A Nanobody Against a DUF3718 Protein: Mutations and Their Contacts

The target is a bacterial protein containing a DUF3718 domain, a family label that marks a domain of unknown function. The chain modelled here may be only one domain of it.

Target sequence: MKVILFLVISGISNGSDEAFNYQLQKEYTDTKECVQASIIMRKVLRAEDNLQARETDVFAHCEISKEGLNAEEYSQESNKIRRLEKFYTTTKW

The binder is a nanobody, a single antibody domain that meets its target mainly through three loops, CDR1, CDR2 and CDR3. Both chains are numbered sequentially from their first residue.

Starting nanobody: QVQLQESGGGLVQAGGSLRLSCAVSGITVSDAHMYWYRQAPGKQRELVAIIVDIDLEFYADSAKGRFTISRDNTKNTVYLQMDNLKPEDTAVYYCNARRGGRSYWGQGTQVTVSS

Here is the predicted structure of the unmutated complex.
């Protein structure tokens, strides 16, 4: 099973006043690892707010691959991602 | 004093490979979050890859499957392996280290991919 962590880092460069939108990704085989990494990366990238940019936003989310899954399996795994995100966002780990 | 020095750029034909190096002094790369950016003439600088720890590396869509970021803690050096290079990869590539709320940049290395 494949799950993909999508990172989007956006903001406005203080030097150029140009908006930027960086989109990055990493593939995982374990949904828990993906969700844990997404929360870590959100914290890491938000903490680096002195990167000569303003109005920065960091989006990190795991999305399950549909390959090899039927619609019920995809829905169940997607719901698991949302539950894990909520759990790790509200619980120290 | 923190210094970052990129090397390994040059002229290469499309489909070729290059390995960029970023030699770091003044800080330990394992204590920093390391980034590769690139900037082509007349374009906005763009983020290419991030490495924040072993197994925490991320790639822009334009680099996915072709580029690999890595580090060697014993040499205090970060690498960007670039395979299957395309003319649109032509740019100055910059190494960036972020540690303790501070950001350090190298001077850049030119990569030119001819068709």
């Amino acid at each position: 099973m494949k799950v993909i962590l999508f990172l989007v880092i956006s903001g406005i460069s203080n030097g150029s006043d140009e908006a930027f939108n960086y989109q990055l990704q990493k593939e995982y085989t374990d949904t828990k690892e993906c969700v844990q990494a997404s929360i870590i990366m959100r914290k890491v990238l938000r903490a680096e707010d002195n990167l000569q940019a303003r109005e920065t936003d960091v989006f990190a989310h795991c999305e399950i691959s549909k390959e090899g899954l039927n619609a019920e399996e995809y829905s169940q795994e997607s719901n698991k991602i949302r539950r894990l995100e909520k759990f790790y966002t509200t619980t120290k780990w | 004093q923190v210094q970052l020095q990129e090397s390994g750029g040059g002229l290469v034909q499309a489909g070729g490979s290059l390995r960029l190096s970023c030699a770091v002094s003044g800080i330990t790369v394992s204590d920093a979050h390391m980034y590769w950016y690139r900037q082509a003439p007349g374009k906005q600088r763009e983020l290419v890859a991030i490495i924040v720890d072993i197994d925490l590396e991320f790639y822009a869509d334009s680099a996915k499957g072709r580029f690999t970021i890595s580090r060697d803690n014993t040499k205090n050096t970060v690498y960007l392996q670039m395979d299957n290079l395309k003319p649109e990869d032509t740019a100055v590539y910059y190494c960036n280290a972020r540690r303790g709320g501070r950001s350090y940049w190298g001077q850049g290395t030119q990569v030119t991919v001819s068709s």

The site combines strand residues, among them the target's L5, L7, Y22, L24, Q25 and K26, with helix residues A37, I40, M41, V44, L45 and E48, and the loop residue L51 beside them. It is largely greasy, with a positive charge at K26 and a negative one at E48. In the starting design, the binder's CDR2 lies over much of the greasy surface: I50 rests on L24, V52 on M41, and F58 on L5, L7, L24, Q25, K26 and M41. E57 forms a salt bridge with K26. At E48, CDR1 residues H33 and Y35 form hydrogen bonds and R98 of CDR3 forms a salt bridge. Every structure and every verdict below is computed from a modelled interface, not measured.

Candidate 1. Q: The starting design is the best design so far. What happens when it takes H33N (CDR1) + F58Y (CDR2) + R102V (CDR3), that is, H33→N + F58→Y + R102→V?
A: A large predicted loss, so the starting design stands. H33 had touched V44 and hydrogen-bonded to E48, F58 had covered a broad greasy patch, and R102 had no steady contact. The model gives no trustworthy placement for the new side chains. Tyrosine's hydroxyl may suit the greasy patch poorly, but the three mutations came together, so none can be blamed alone.

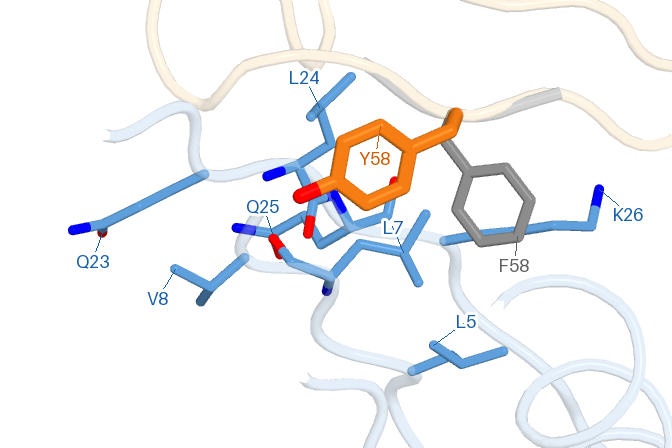
Close-up of F58→Y laid onto the earlier design's pose, with the old side chain gray, the new one orange and target residues including L5, L7, L24 and K26 blue. The close-ups each come from a single predicted structure, whose polar contacts are dashed; a bond that most other predictions lack is treated as absent in the text.

Candidate 2. Q: S103 sits in CDR3, near the target's loop. How does S103→I compare with the best design so far?
A: Predicted affinity falls sharply, and the mutation is dropped. Serine had made only a slight contact with L51, and isoleucine's position cannot be modelled reliably. The likeliest reading is one of size: a bulkier side chain may not fit where a small one sat. So little contact was there to lose that the interface alone does not fully explain the drop.

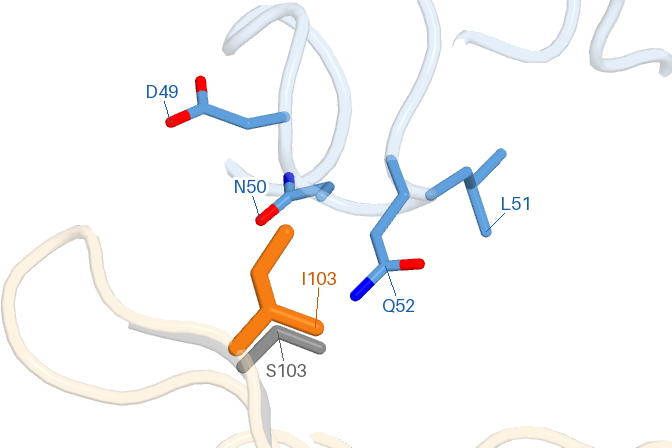
Close-up of S103→I with the target's D49, N50, L51 and Q52.

Candidate 3. Q: R98, also in CDR3, reaches the target's E48 and L51. What does R98→L do?
A: It is predicted to be strongly deleterious, and R98 is kept. Arginine had paired its positive charge with the negative E48 while lying against both E48 and L51. Leucine is greasy but uncharged, so it cannot form that salt bridge, which probably accounts for much of the loss. Its own contacts are not confidently resolved.

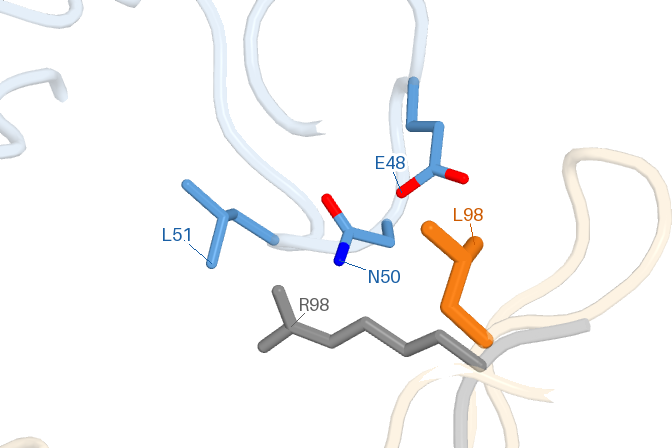
Close-up of R98→L with the target's E48, N50 and L51.

Candidate 4. Q: Now three mutations come at once on the best design so far: D55→G + E57→T in CDR2, and R98→Y in CDR3. Gain, loss or neither?
A: Predicted to be neutral, so the best design so far is unchanged. The old contacts do go: D55's backbone hydrogen bond to K26, E57's salt bridge with K26, and R98's with E48. But the nanobody also settles in a different pose, where Y98 hydrogen-bonds to D30 and lies against D30, K32 and E33, while T57 only grazes V44. These new contacts may offset the lost ones; the separate effects cannot be told apart.

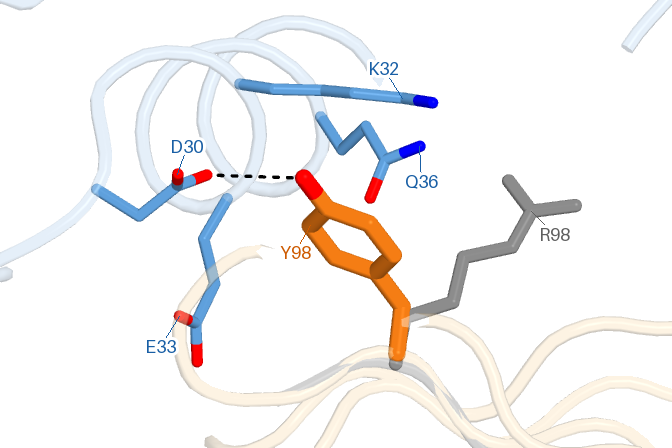
Close-up of R98→Y, with the old binder laid onto the new pose, near the target's D30, K32, E33 and Q36.

Candidate 5. Q: Y35 of CDR1 meets the target's L45 and E48. What follows from Y35→H?
A: A large predicted loss; Y35 remains. Tyrosine had done two jobs, resting its ring on L45 and hydrogen-bonding to E48. Histidine is smaller and more polar, so it probably covers L45 less well, even though it could in principle still hydrogen-bond. The model does not settle where it goes.

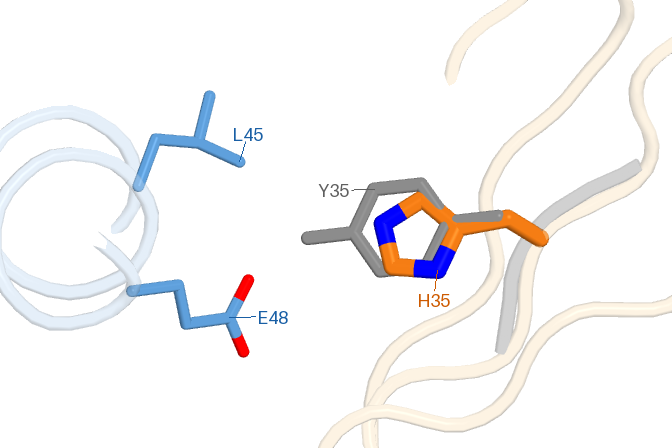
Close-up of Y35→H laid onto the earlier design's pose, with the target's L45 and E48.

Candidate 6. Q: V52 in CDR2 lies on the target's M41. Does V52→T hold up against the best design so far?
A: No: predicted affinity falls, though less drastically than in the heaviest losses, and valine stays. Threonine is close to valine in size but swaps a methyl group for a hydroxyl. Against greasy M41 that added polarity is the probable cost, although threonine's contacts could not be modelled with confidence.

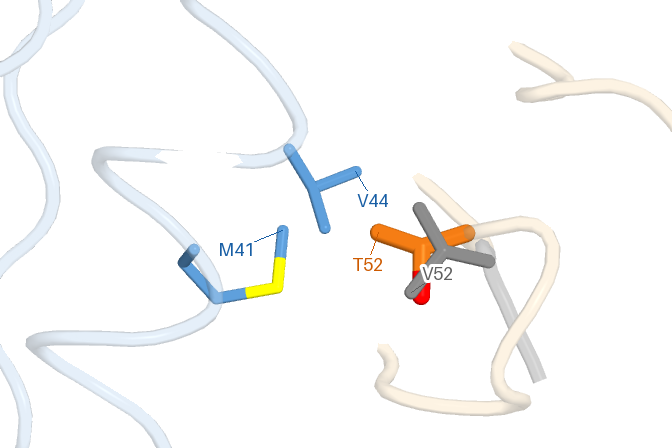
Close-up of V52→T with the target's M41 and V44.

Candidate 7. Q: E57 in CDR2 is paired with the target's K26. What does E57→G cost or earn?
A: It costs: a predicted loss of plain size, and E57 is retained. Glycine has no side chain, so the salt bridge with K26 cannot form. That missing charge pair is the simplest explanation, and glycine's added backbone flexibility could contribute too. The variant's interface is not reliably resolved.

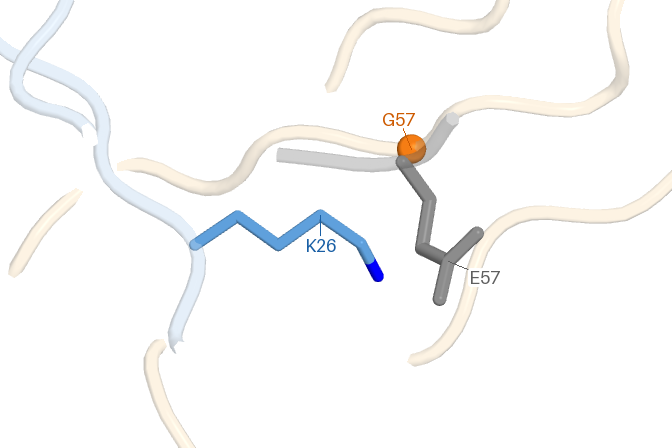
Close-up of E57→G with the target's K26.

Candidate 8. Q: CDR2 receives three aromatic residues together, V52→Y + E57→Y + F58→W. Does more ring surface help?
A: Not by this prediction, which is a large loss; the best design so far is still the starting one. V52 had rested on M41, E57 had bridged to K26, and F58 had spanned the strands and M41. Extra bulk may crowd the surface, and the charge pair with K26 is gone. With all three changed and no dependable pose, the loss cannot be divided among them.

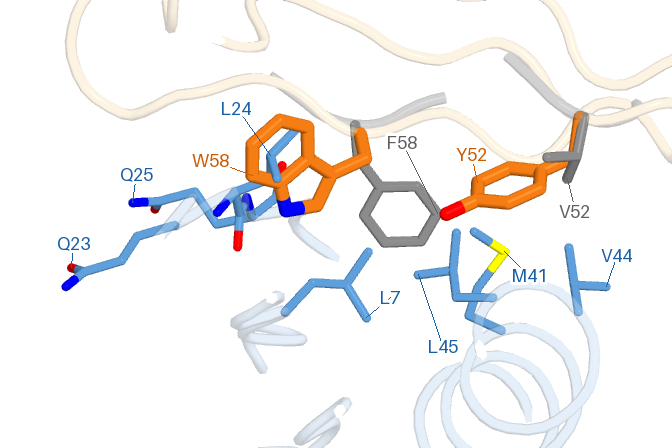
Close-up of F58→W and V52→Y laid onto the earlier design's pose, with target residues including L7, L24, M41 and V44.

Candidate 9. Q: F58 is changed alone this time, F58→V. What becomes of its broad contact with the target?
A: A large predicted gain, and V58 is carried forward in the new best design so far. Phenylalanine had touched L5, L7, L24, Q25, K26 and M41; valine keeps L7, L24, Q25 and M41. Fewer contacts do not by themselves explain a gain. A compact greasy side chain may simply fit this patch with less crowding.

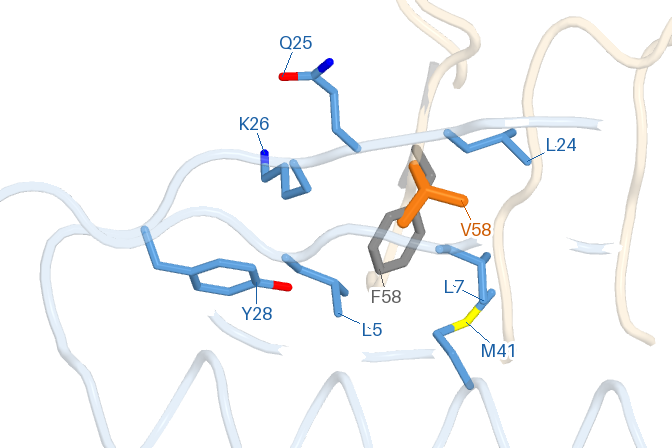
Close-up of F58→V with target residues including L5, L7, L24, K26 and M41.

Candidate 10. Q: With V58 in place, E57→Y is tried by itself. How does it fare?
A: Badly: predicted affinity falls by a large margin, and E57 stays. Glutamate's salt bridge with K26 has no equivalent in tyrosine, which carries no negative charge under ordinary conditions. Losing that pairing is the likely reason, with added bulk a possible second one. Tyrosine's placement is uncertain.

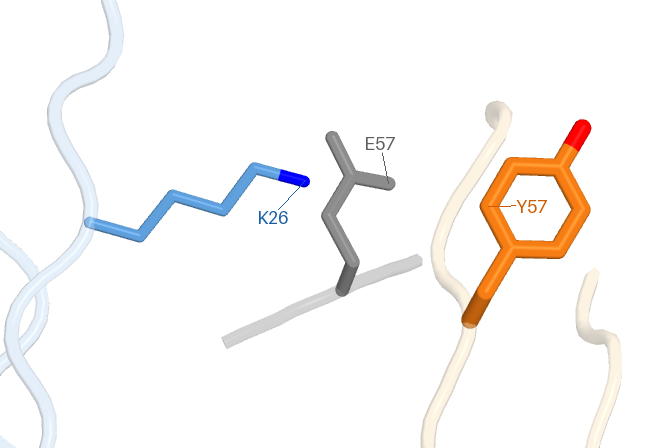
Close-up of E57→Y with the target's K26.

Candidate 11. Q: Three CDR2 mutations join the best design so far: I50→N + I54→E + V58→R. Can polar and charged groups take over here?
A: The prediction is a large loss, and all three are discarded. I50 had rested on L24, I54 had only brushed I40, and V58 had covered L7, L24, Q25 and M41. The nanobody now adopts another pose: N50 has no steady contact, E54 lies against K86 and T89, and R58 sits near R46, a like charge. That repulsion and the lost greasy contact probably both hurt, but their shares are unknown.

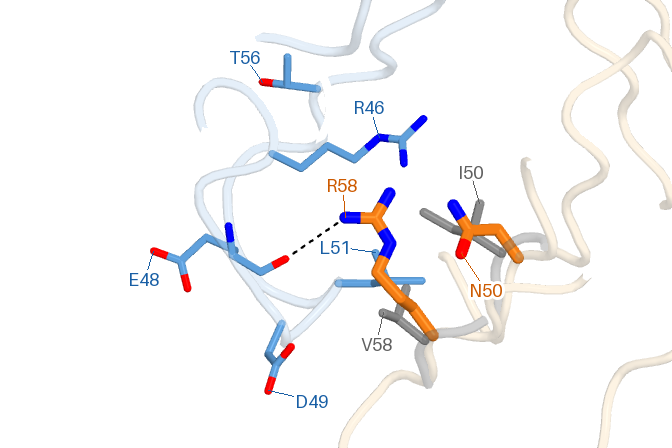
Close-up of V58→R and I50→N, with the old binder laid onto the new pose, near target residues including R46, E48 and L51.

Candidate 12. Q: L56 in CDR2 rests on the target's A37 and I40. What does L56→K do?
A: It is predicted to be strongly deleterious, leaving L56 in place. Leucine had met two greasy helix residues. Lysine is long enough to reach them but ends in a positive charge, which is costly to bury against such a surface. That is the probable reason, though no reliable pose shows where the lysine goes.

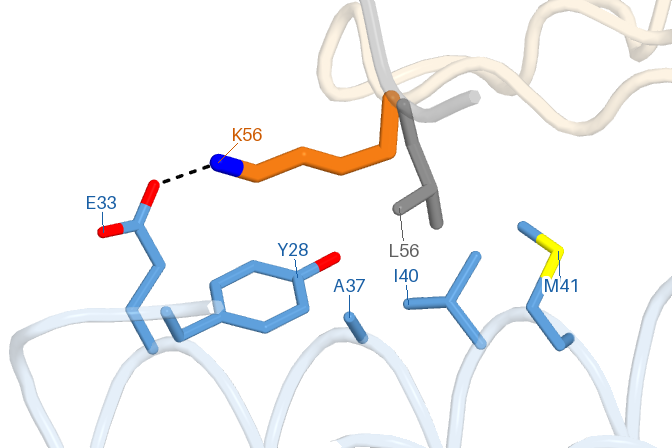
Close-up of L56→K with target residues including E33, A37, I40 and M41.

Candidate 13. Q: Y35→R in CDR1 is joined by I50→K + Y59→N in CDR2. How does the trio compare with the best design so far?
A: It brings a large predicted loss and is not kept. Y35 had hydrogen-bonded to E48, I50 had rested on L24, and Y59 had paired backbone to backbone with Q25. A charged lysine facing L24 is a plausible fault. Still, the mutations arrive together, and the new contacts are unresolved, so the blame is shared.

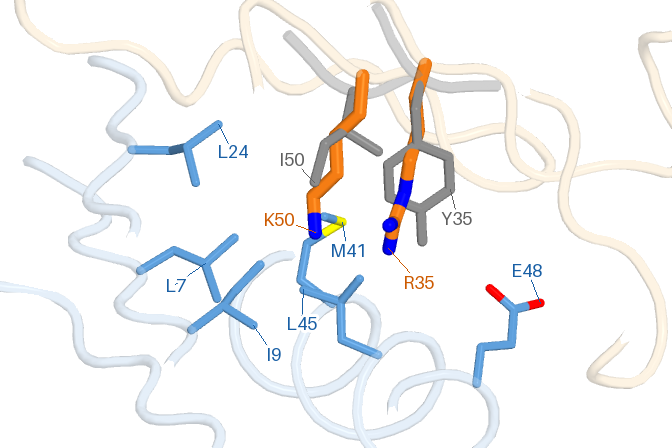
Close-up of Y35→R and I50→K laid onto the earlier design's pose, with target residues including L24, M41, L45 and E48.

Candidate 14. Q: I50 changes alone, I50→E. Is the site any kinder to a negative charge?
A: No, predicted affinity drops steeply, and isoleucine is retained. I50 had lain on the greasy L24. Glutamate would bring a charge to that contact with no listed partner to repay it, the likely source of the loss. The model does not place it dependably.

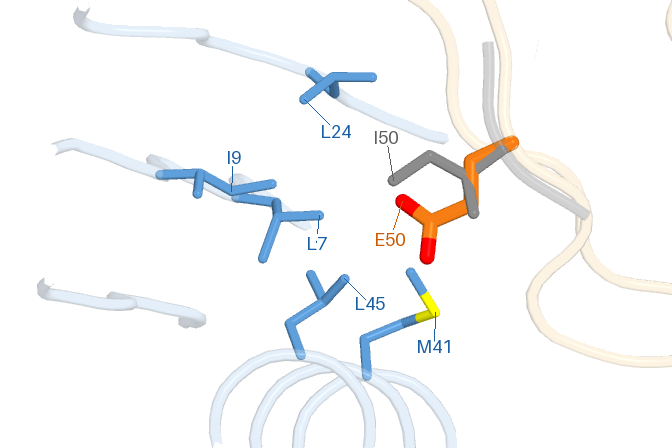
Close-up of I50→E laid onto the earlier design's pose, with target residues including L7, I9, L24 and M41.

Candidate 15. Q: L56 returns, this time as L56→W. Does a large, mostly greasy side chain serve on A37 and I40?
A: It does not: the predicted loss is large, and L56 stays. Greasiness is broadly preserved here, so size is the better suspect; tryptophan is much bulkier than leucine and may not fit beside the helix. With no trustworthy pose, that remains an inference.

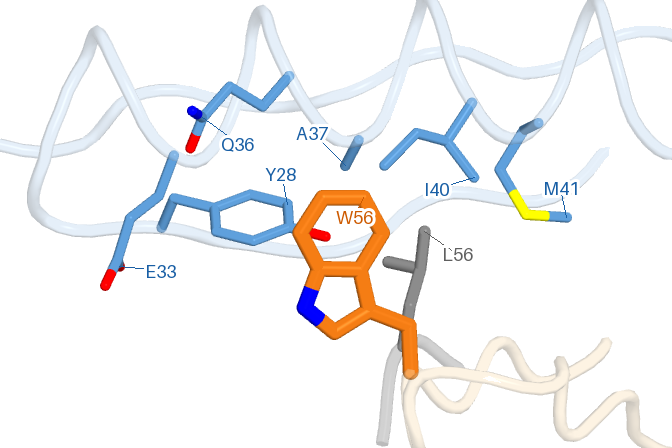
Close-up of L56→W with target residues including Q36, A37, I40 and M41.

Candidate 16. Q: I54 in CDR2 only grazes the target's I40. Can a change as small as I54→V matter?
A: Yes, a predicted gain, and V54 joins V58 in the new best design so far. Valine grazes I40 just as isoleucine did. Elsewhere, the binder's Y59 now also lies against K26, which may contribute. The local contacts do not explain the improvement further.

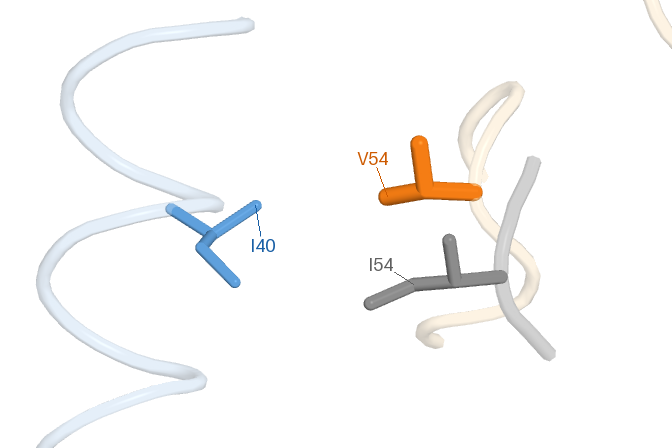
Close-up of I54→V with the target's I40.

Candidate 17. Q: H33→N in CDR1 comes with D53→S + E57→D in CDR2. What is the combined effect?
A: It is predicted to be beneficial, and all three are carried forward. H33 had touched V44 and E48; N33 leaves V44 but hydrogen-bonds to E48. D53's slight contact with V44 disappears. D57, like E57, touches K26 and keeps the salt bridge, as its negative charge allows. Removing a charge beside greasy V44 may help, yet no single mutation can claim the gain.

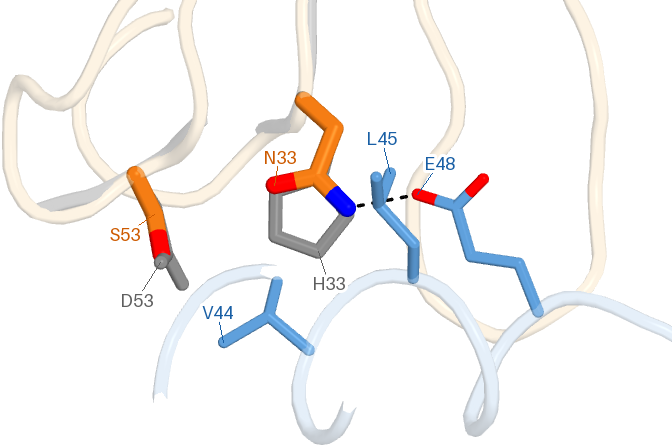
Close-up of H33→N and D53→S with the target's V44, L45 and E48.

Candidate 18. Q: S103 of CDR3 is revisited with S103→A. Does losing the hydroxyl matter?
A: Hardly: it is predicted to be neutral, so the best design so far keeps S103. Serine and alanine both make only a slight contact with Q52. Both are small, which may be why the exchange is tolerated.

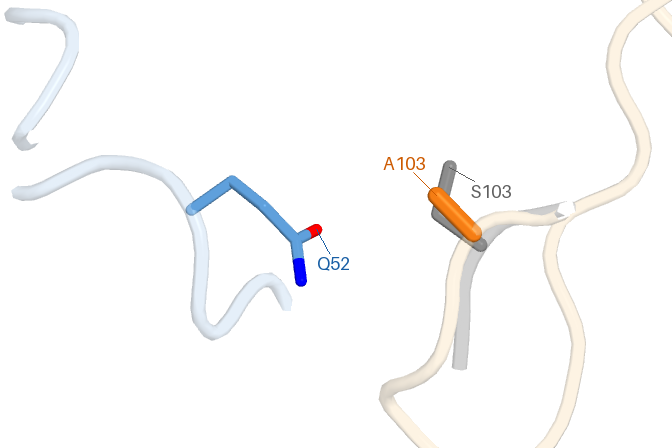
Close-up of S103→A with the target's Q52.

The overall best is therefore the design from candidate 17, which carries H33→N, D53→S, I54→V, E57→D and F58→V. Against the starting design, it shows a large predicted gain.

Final nanobody: QVQLQESGGGLVQAGGSLRLSCAVSGITVSDANMYWYRQAPGKQRELVAIIVSVDLDVYADSAKGRFTISRDNTKNTVYLQMDNLKPEDTAVYYCNARRGGRSYWGQGTQVTVSS

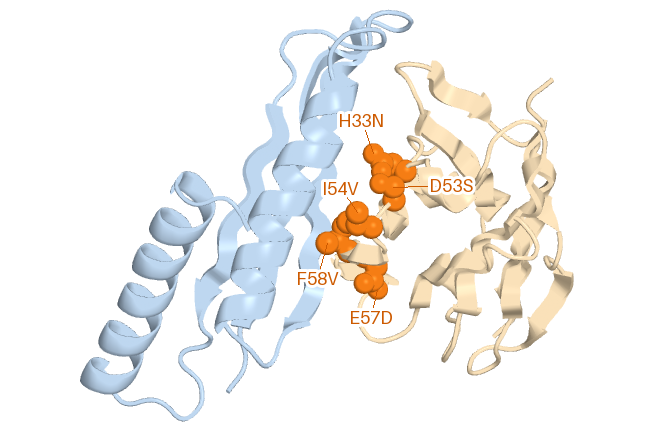
The whole final complex, with the target pale blue, the binder pale orange and the side chains that differ from the start shown as orange spheres.

What does this target want from a binder? The predictions favor a greasy CDR2 of modest bulk, flanked by well-placed charges. At position 50, isoleucine suits L24; glutamate alone is costly, and asparagine and lysine appear only in losing groups. At 52, valine serves M41 better than threonine. At 56, leucine fits A37, I40 and M41, while both lysine and tryptophan lose heavily. At 58, valine beats phenylalanine outright; tyrosine, tryptophan and arginine fail there only in company, so their own effects stay open.

Charge matters at the edges. Position 57 favors an acid facing K26: glycine and tyrosine each lose alone, while aspartate keeps the salt bridge within a winning group. Position 98 favors arginine facing E48 in this pose, since leucine loses heavily; tyrosine was neutral only within a group that shifted the pose. Tyrosine at 35 also serves E48, and histidine is a poor substitute. Asparagine at 33 can hydrogen-bond to E48, but it appears in both a losing and a winning group, so its own worth is unsettled.

Finally, position 103 favors something small, serine or alanine rather than isoleucine. The things to avoid are charge set against the greasy strand and helix, excess bulk at 56, and the loss of the partners for K26 and E48.